Fitting a nanobody to a carrier domain

A binder for this site has to handle two kinds of chemistry at once. Hydrophobic side chains from the target's helices lie beside acidic loops and small polar groups, and covering the former risks cutting the latter off from water without offering new partners. The target is a carrier domain-containing protein from Pseudomonadota, possibly just one domain of it, and the binder is a nanobody. Every structure and binding outcome here comes from computation, not measurement.

Target sequence: MSSTQPPITALGDAPEQSALENELAVLLVESLNLEIAPSEIAPTAPLYGEGLGLDSIDILEVALEVSRKYGFQLRSDDERNQQIFQSLRSLAAHVAQNRGDS

Starting nanobody: EVQLLESGGGEVQPGGSLRLSCAASGFDIEFYEMSWYRQAPGKQREWVSTIGLFRLTQYAESVKGRFTISRDNAKNTLYLQMSSLRAEDTAVYYCAAKEPTRRGGGGPDYWGQGTLVTVKP

Predicted complex (target, then binder):
């Protein structure tokens, strides 16, 4: 087998990715008291500003809850944050990559 | 004392580029929503761009793809890189700072004095 095999725990499984996206959708709705059901959050819709319309305090609360729940730090000064917080799907992908220890 | 000092304005040809700087003192820009606004002669001041917590950015539609907001927390300095400048970008550009609040009420808490950008016809 080559070194190019699919990731085991990251974005390789649609059911695993979908489950994590659902977990994060619930986290967003509950942490921020959103007036929508978790299933109403389109996975690729923007979170900040347009789309879901989250502001900086909303993102801070999400970052704190994600860091606590999944055991790693979402840093406020990370240059990748625009990509990480772009959508539910991108946030889930980042969580999957960082919560998995080797 | 809080101060915001803009620099980098000047005259430029259409299609040209400029980088504006805003040196902040009296507070750490890392913990504030930092914005650029502009006011053309005879017009109301308009929002241009914001960089918030977690380095997340927003842009007015009129400048998307041409302007890039950024900041250097170590130098406590906000930047606006302007490219593909047009005559309608001529304005006094203001640096502004706002302490974040839930759901973003109210306008900026602090303003700079402005720096003039002129895009020649």

Numbering runs sequentially along each chain and follows no antibody scheme. Mutations are always in the nanobody, and each mutant is built from and compared with the current lead, initially the starting design.

The first mutant is Glu33→Ser + Thr101→Trp. In CDR1, Glu33 hydrogen-bonds to target Ser56, while Thr101 in CDR3 grazes target Ile57. The result is a far poorer predicted binder, with no reliable placement on the target. Serine may be too short for the bond, or tryptophan too bulky.

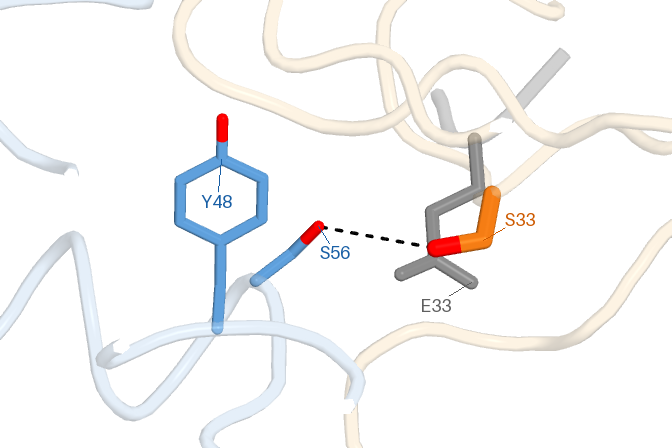
Glu33→Ser near target Tyr48 and Ser56, with the old side chain gray, the new one orange and target residues blue. Throughout, dashed lines are the polar contacts of just the one model drawn; only those that persist from model to model count as bonds in the text.

Leu53→Asn + Phe54→Ser alters CDR2. Leu53 rests against target Ser56 and bonds to it through the backbone. Phe54 nestles among target Ile59, Leu60, Ala63, Arg75, Ser76, Asn81 and Phe85. The pair is expected to reduce affinity sharply. No convincing complex emerges, plausibly because small polar groups cannot replace the lost hydrophobic surface.

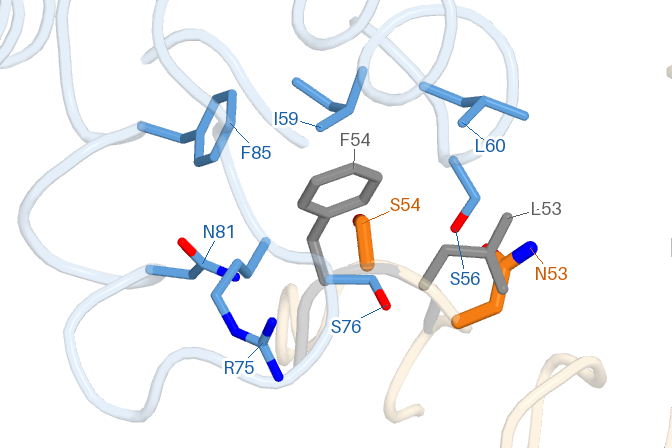
Leu53→Asn + Phe54→Ser overlaid on the earlier pose, near target Ser56, Ile59, Leu60 and Phe85.

In Arg55→Tyr + Thr57→Ile, the original arginine skims target residues Ser76 to Glu79, and the threonine makes a backbone hydrogen bond with target Gln82. This mutant is a poorer predicted binder. The bond survives and Tyr55 meets target Asp77, but binder Leu56 loses target Asn81, Gln82 and Phe85, which may outweigh the gain.

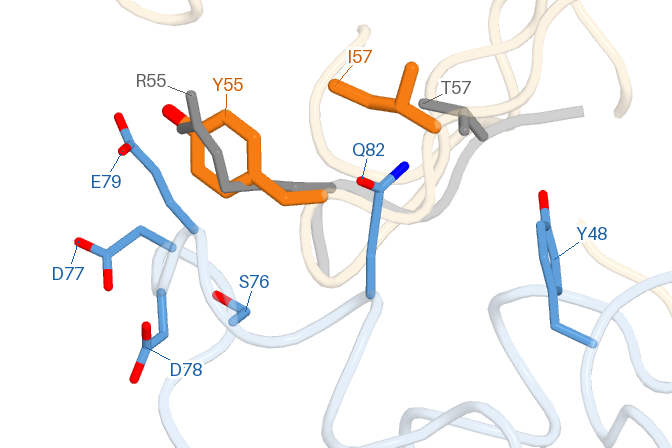
Arg55→Tyr + Thr57→Ile with target Tyr48, Asp77 and Gln82.

Glu33→Asp + Arg55→Leu shortens the acid bonded to target Ser56 and replaces the same loosely engaged arginine. Together they are expected to enhance affinity, and the mutant becomes the current lead. Asp33 keeps the bond, Leu55 lies against target Asp77, and binder Pro100 reaches target Ser56. A salt bridge and a like-charge pairing between the framework and target Glu50 both disappear. Shorter side chains may allow a closer fit, though this pair cannot separate their contributions.

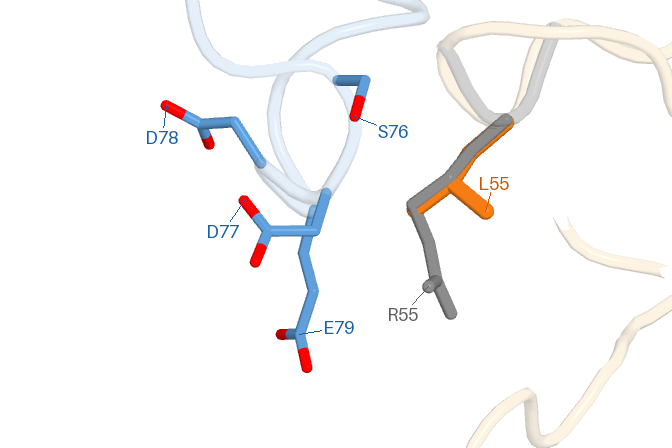
Arg55→Leu beside target Ser76, Asp77, Asp78 and Glu79.

Next comes Gly52→Leu + Thr101→Gln. Gly52 hardly reaches target Tyr48 and Ser56, and Thr101 brushes target Asp55 and Ile57. The mutant is a better predicted binder, so both mutations carry forward. Leu52 now leans on target Tyr48, while Gln101 stays peripheral. Covering the aromatic ring is a likely benefit, although glutamine could contribute.

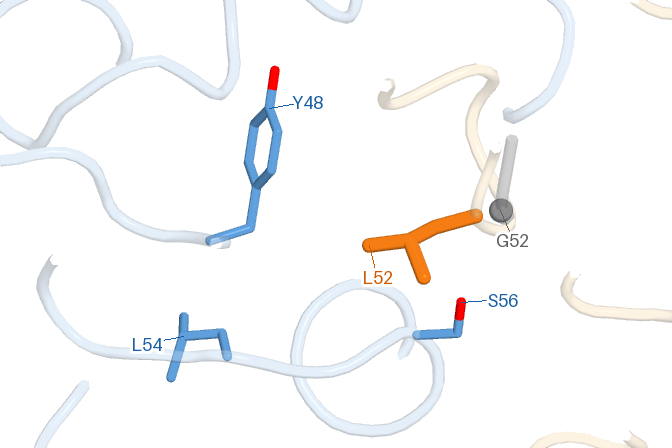
Gly52→Leu near target Tyr48, Leu54 and Ser56.

Leu56→Trp enlarges a side chain seated among target Tyr48, Ile59, Asn81 and Phe85. A large drop in affinity is expected. Tryptophan touches target Tyr48 and Gln82 but loses the others, suggesting that its rigid rings cannot enter the space leucine occupies.

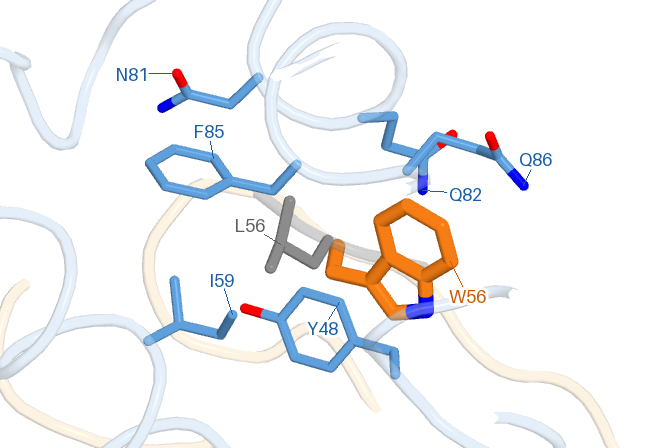
Leu56→Trp with target Tyr48, Ile59, Gln82 and Phe85.

Phe54→Pro + Leu56→Ile changes both residues that meet target Ile59 and Phe85. It is a much poorer predicted binder, and its position on the target is uncertain. Proline removes the aromatic ring and constrains the backbone, while isoleucine branches closer to the main chain. Either could spoil the fit.

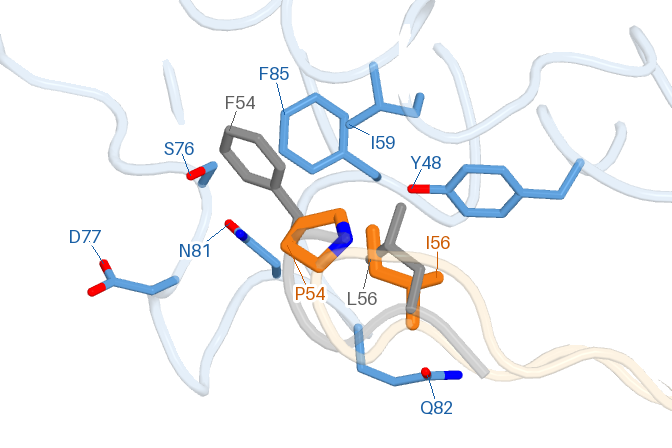
Phe54→Pro + Leu56→Ile with target Tyr48, Ile59, Asn81 and Phe85.

Glu99→Arg + Arg102→Ala rearranges charge in CDR3, where Glu99 has no stable target partner and Arg102 only skirts target Asp55 and Ile57. Predicted affinity is essentially unchanged, and the current lead stays. Arg99 finds no partner either and Ala102 just brushes target Ile57, so these charges appear to matter little.

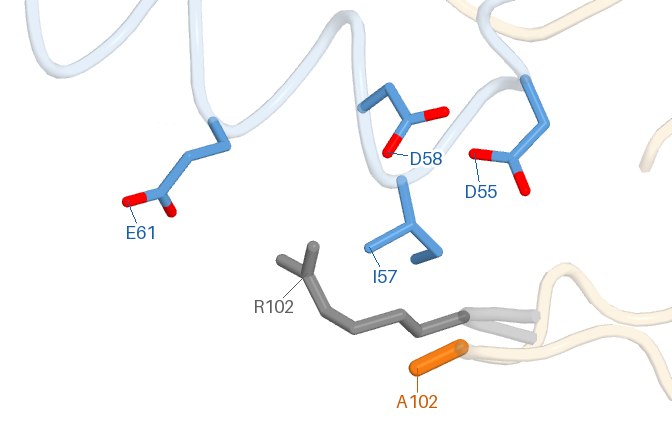
Arg102→Ala near target Asp55, Ile57, Asp58 and Glu61.

Leu53→Thr puts a smaller, more polar residue against target Ser56. It is expected to reduce affinity. The backbone bond persists and new contacts appear, including one with target Ile59, while binder Pro100 loses target Ser56. These mixed changes do not clearly explain the decline.

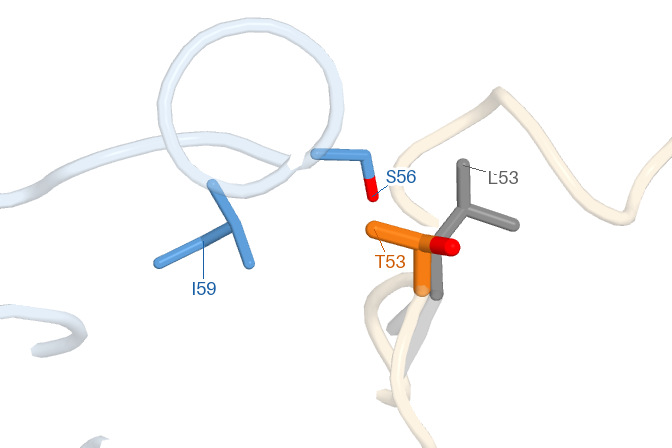
Leu53→Thr beside target Ser56 and Ile59.

Leu52→Ala + Pro100→Ala trims the leucine on target Tyr48 and the proline on target Ser56 and Ile57. A poorer predicted binder results. Ala52 still touches target Tyr48, but Ala100 keeps only target Ile57. Less buried surface or a floppier CDR3 could be responsible.

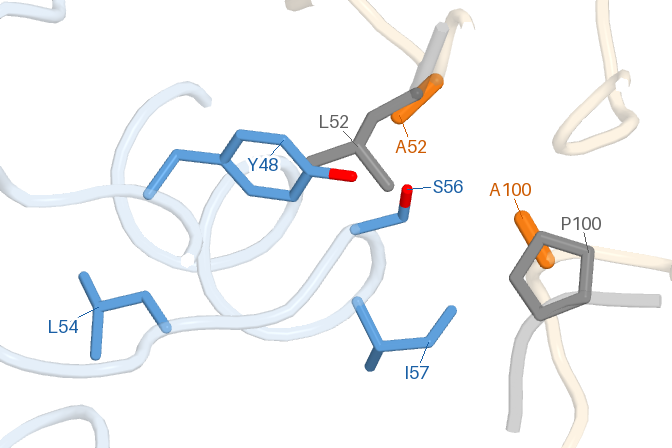
Leu52→Ala + Pro100→Ala with target Tyr48, Ser56 and Ile57.

Leu55→Asp + Leu56→Val replaces one leucine lying on target Asp77 and another among target Tyr48, Ile59, Asn81 and Phe85. The combination is expected to reduce affinity greatly. Asp55 loses contact with target Asp77, probably through charge repulsion, and the shorter Val56 no longer reaches target Asn81.

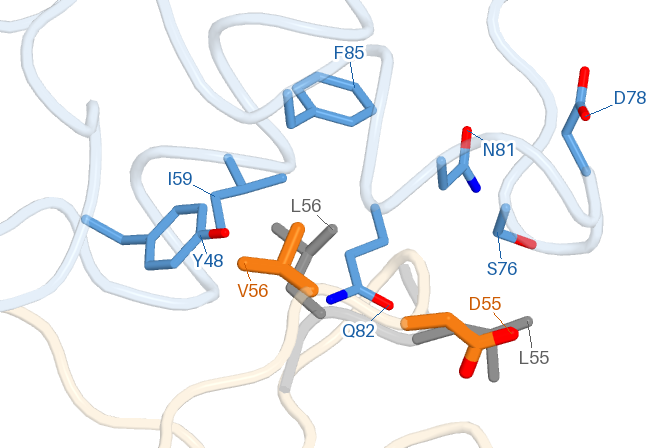
Leu55→Asp + Leu56→Val with target Tyr48, Ile59, Asp78 and Asn81.

Phe54→Tyr + Gln58→Leu adds a hydroxyl to the ring beside target Ile59 and Leu60, and swaps out a glutamine touching target Tyr48. This is a far poorer predicted binder, with no dependable binding geometry. Burying the hydroxyl may be costly, but the loss of glutamine could also matter.

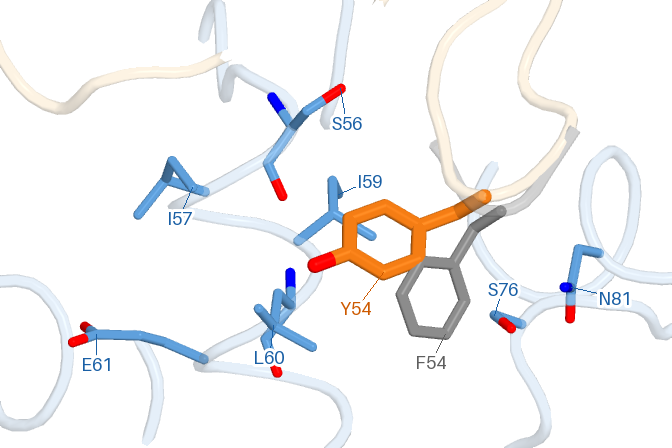
Phe54→Tyr overlaid on the earlier pose, near target Ile59, Leu60, Ser76 and Asn81.

Asp33→Glu + Phe54→Leu restores the longer acid at the bond to target Ser56 and removes the ring from its hydrophobic pocket. Expected affinity falls steeply. Glu33 keeps the bond, but binder Leu54 misses target Ala63 and Arg75, and binder Pro100 leaves target Ser56 and Ile57. The fit seems to loosen in both places.

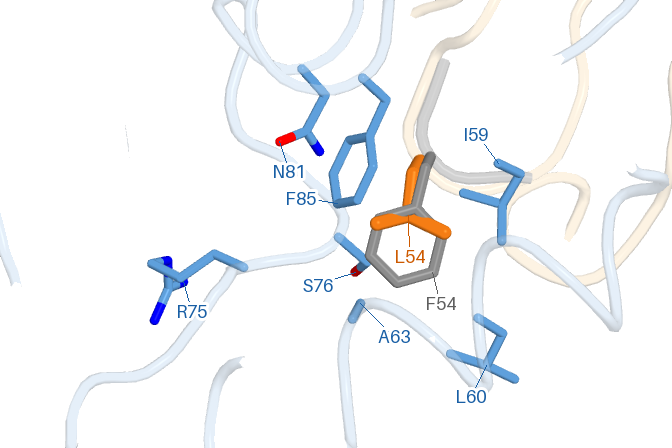
Phe54→Leu among target Ile59, Leu60, Ala63, Arg75 and Phe85.

Leu53→His + Arg102→Tyr changes the leucine on target Ser56 and the arginine near target Asp55 and Ile57. The mutant is a poorer predicted binder. His53 retains the backbone bond and adds contact with target Leu60, while Tyr102 has no lasting partner. As with Thr53, binder Pro100 loses target Ser56, which may be part of the cost.

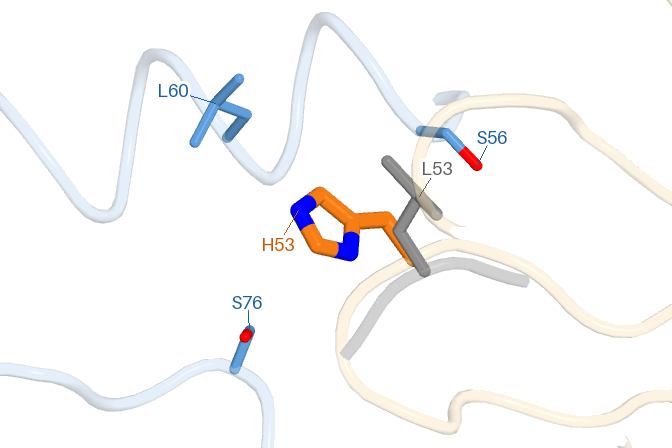
Leu53→His near target Ser56, Leu60 and Ser76.

Arg102→Tyr alone replaces that same arginine at the edge of the interface. Predicted affinity holds about level, and the mutation is not kept. Tyr102 merely grazes target Ile57. This points to histidine as the main liability in the previous pair.

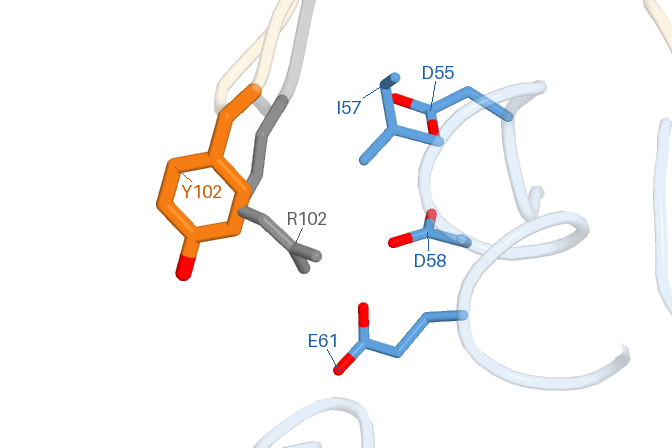
Arg102→Tyr near target Asp55, Ile57, Asp58 and Glu61.

Phe54→Leu alone removes the ring that reaches from target Ile59 and Leu60 to Ala63 and Arg75. It is expected to reduce affinity. Leucine keeps the backbone bond with target Asn81 but again misses Ala63 and Arg75, apparently underfilling the pocket. The loss is milder than with Asp33→Glu added, suggesting that aspartate suits binder position 33 better.

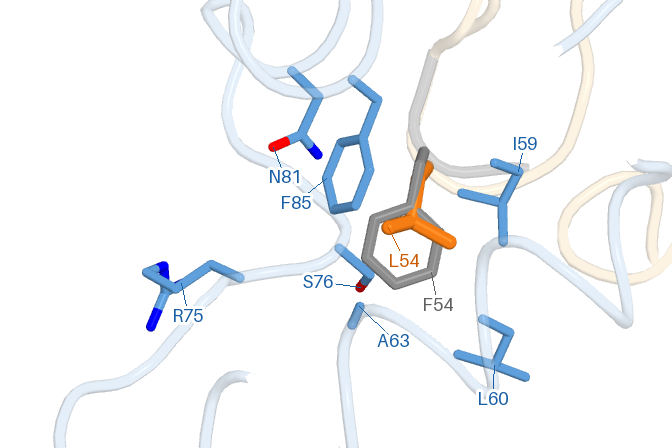
Phe54→Leu with target Ile59, Ala63, Arg75 and Asn81.

Leu52→Met exchanges the branched side chain on target Tyr48 for a longer, flexible one. It is a better predicted binder and becomes the current lead. Met52 keeps target Tyr48 and also reaches target Asp55, although binder Gln58 loses its contact with that tyrosine. The extra reach likely lets methionine follow the surface more closely.

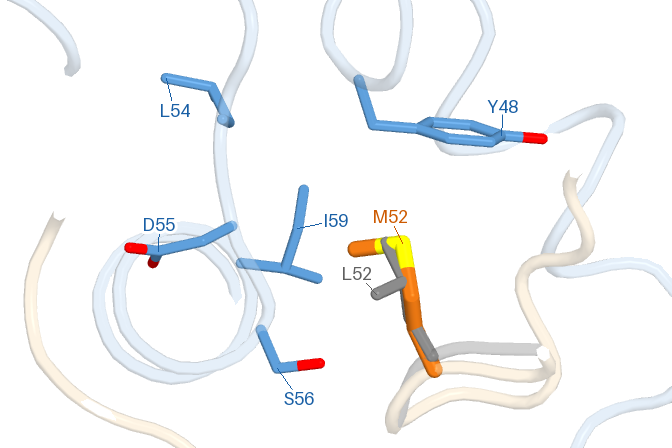
Leu52→Met with target Tyr48, Asp55, Ser56 and Ile59.

That mutant is the best design overall. It carries Glu33→Asp + Gly52→Met + Arg55→Leu + Thr101→Gln and is a far better predicted binder than the start, with a confidently modelled interface.

Final nanobody: EVQLLESGGGEVQPGGSLRLSCAASGFDIEFYDMSWYRQAPGKQREWVSTIMLFLLTQYAESVKGRFTISRDNAKNTLYLQMSSLRAEDTAVYYCAAKEPQRRGGGGPDYWGQGTLVTVKP

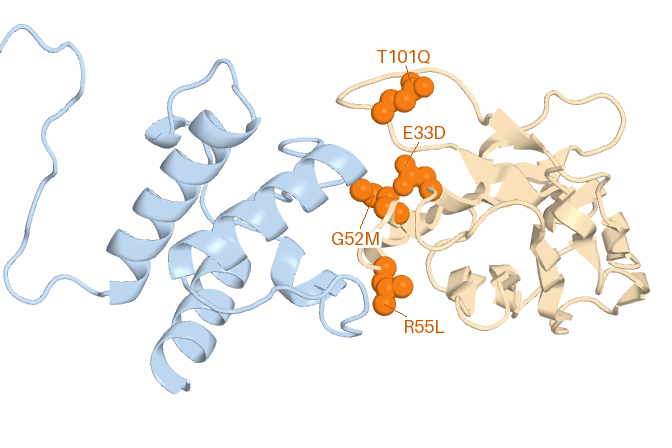
The final complex, with the target pale blue, the binder pale orange and side chains that differ from the start as orange spheres.

For this target, the predictions favor a hydrophobic CDR2 of closely matched shape. Binder Phe54 fills the pocket around target Ile59, Leu60, Ala63 and Phe85, and binder Leu56 sits among target Tyr48, Ile59 and Phe85. Around them, the preferred binder residues are methionine at 52, leucine at 53 and a short acid at 33 to hydrogen-bond with target Ser56. Binder Leu55 and Pro100 also look useful, though the evidence comes from paired mutations. Binder positions 99 and 102 tolerate the changes tried, even though Arg102 forms a salt bridge with target Glu61 in the final model. The predictions argue against losing the binder's ring at 54, adding tryptophan's bulk at 56, placing polar residues at 53 and, probably, putting a negative charge at 55 beside the target's acidic loop.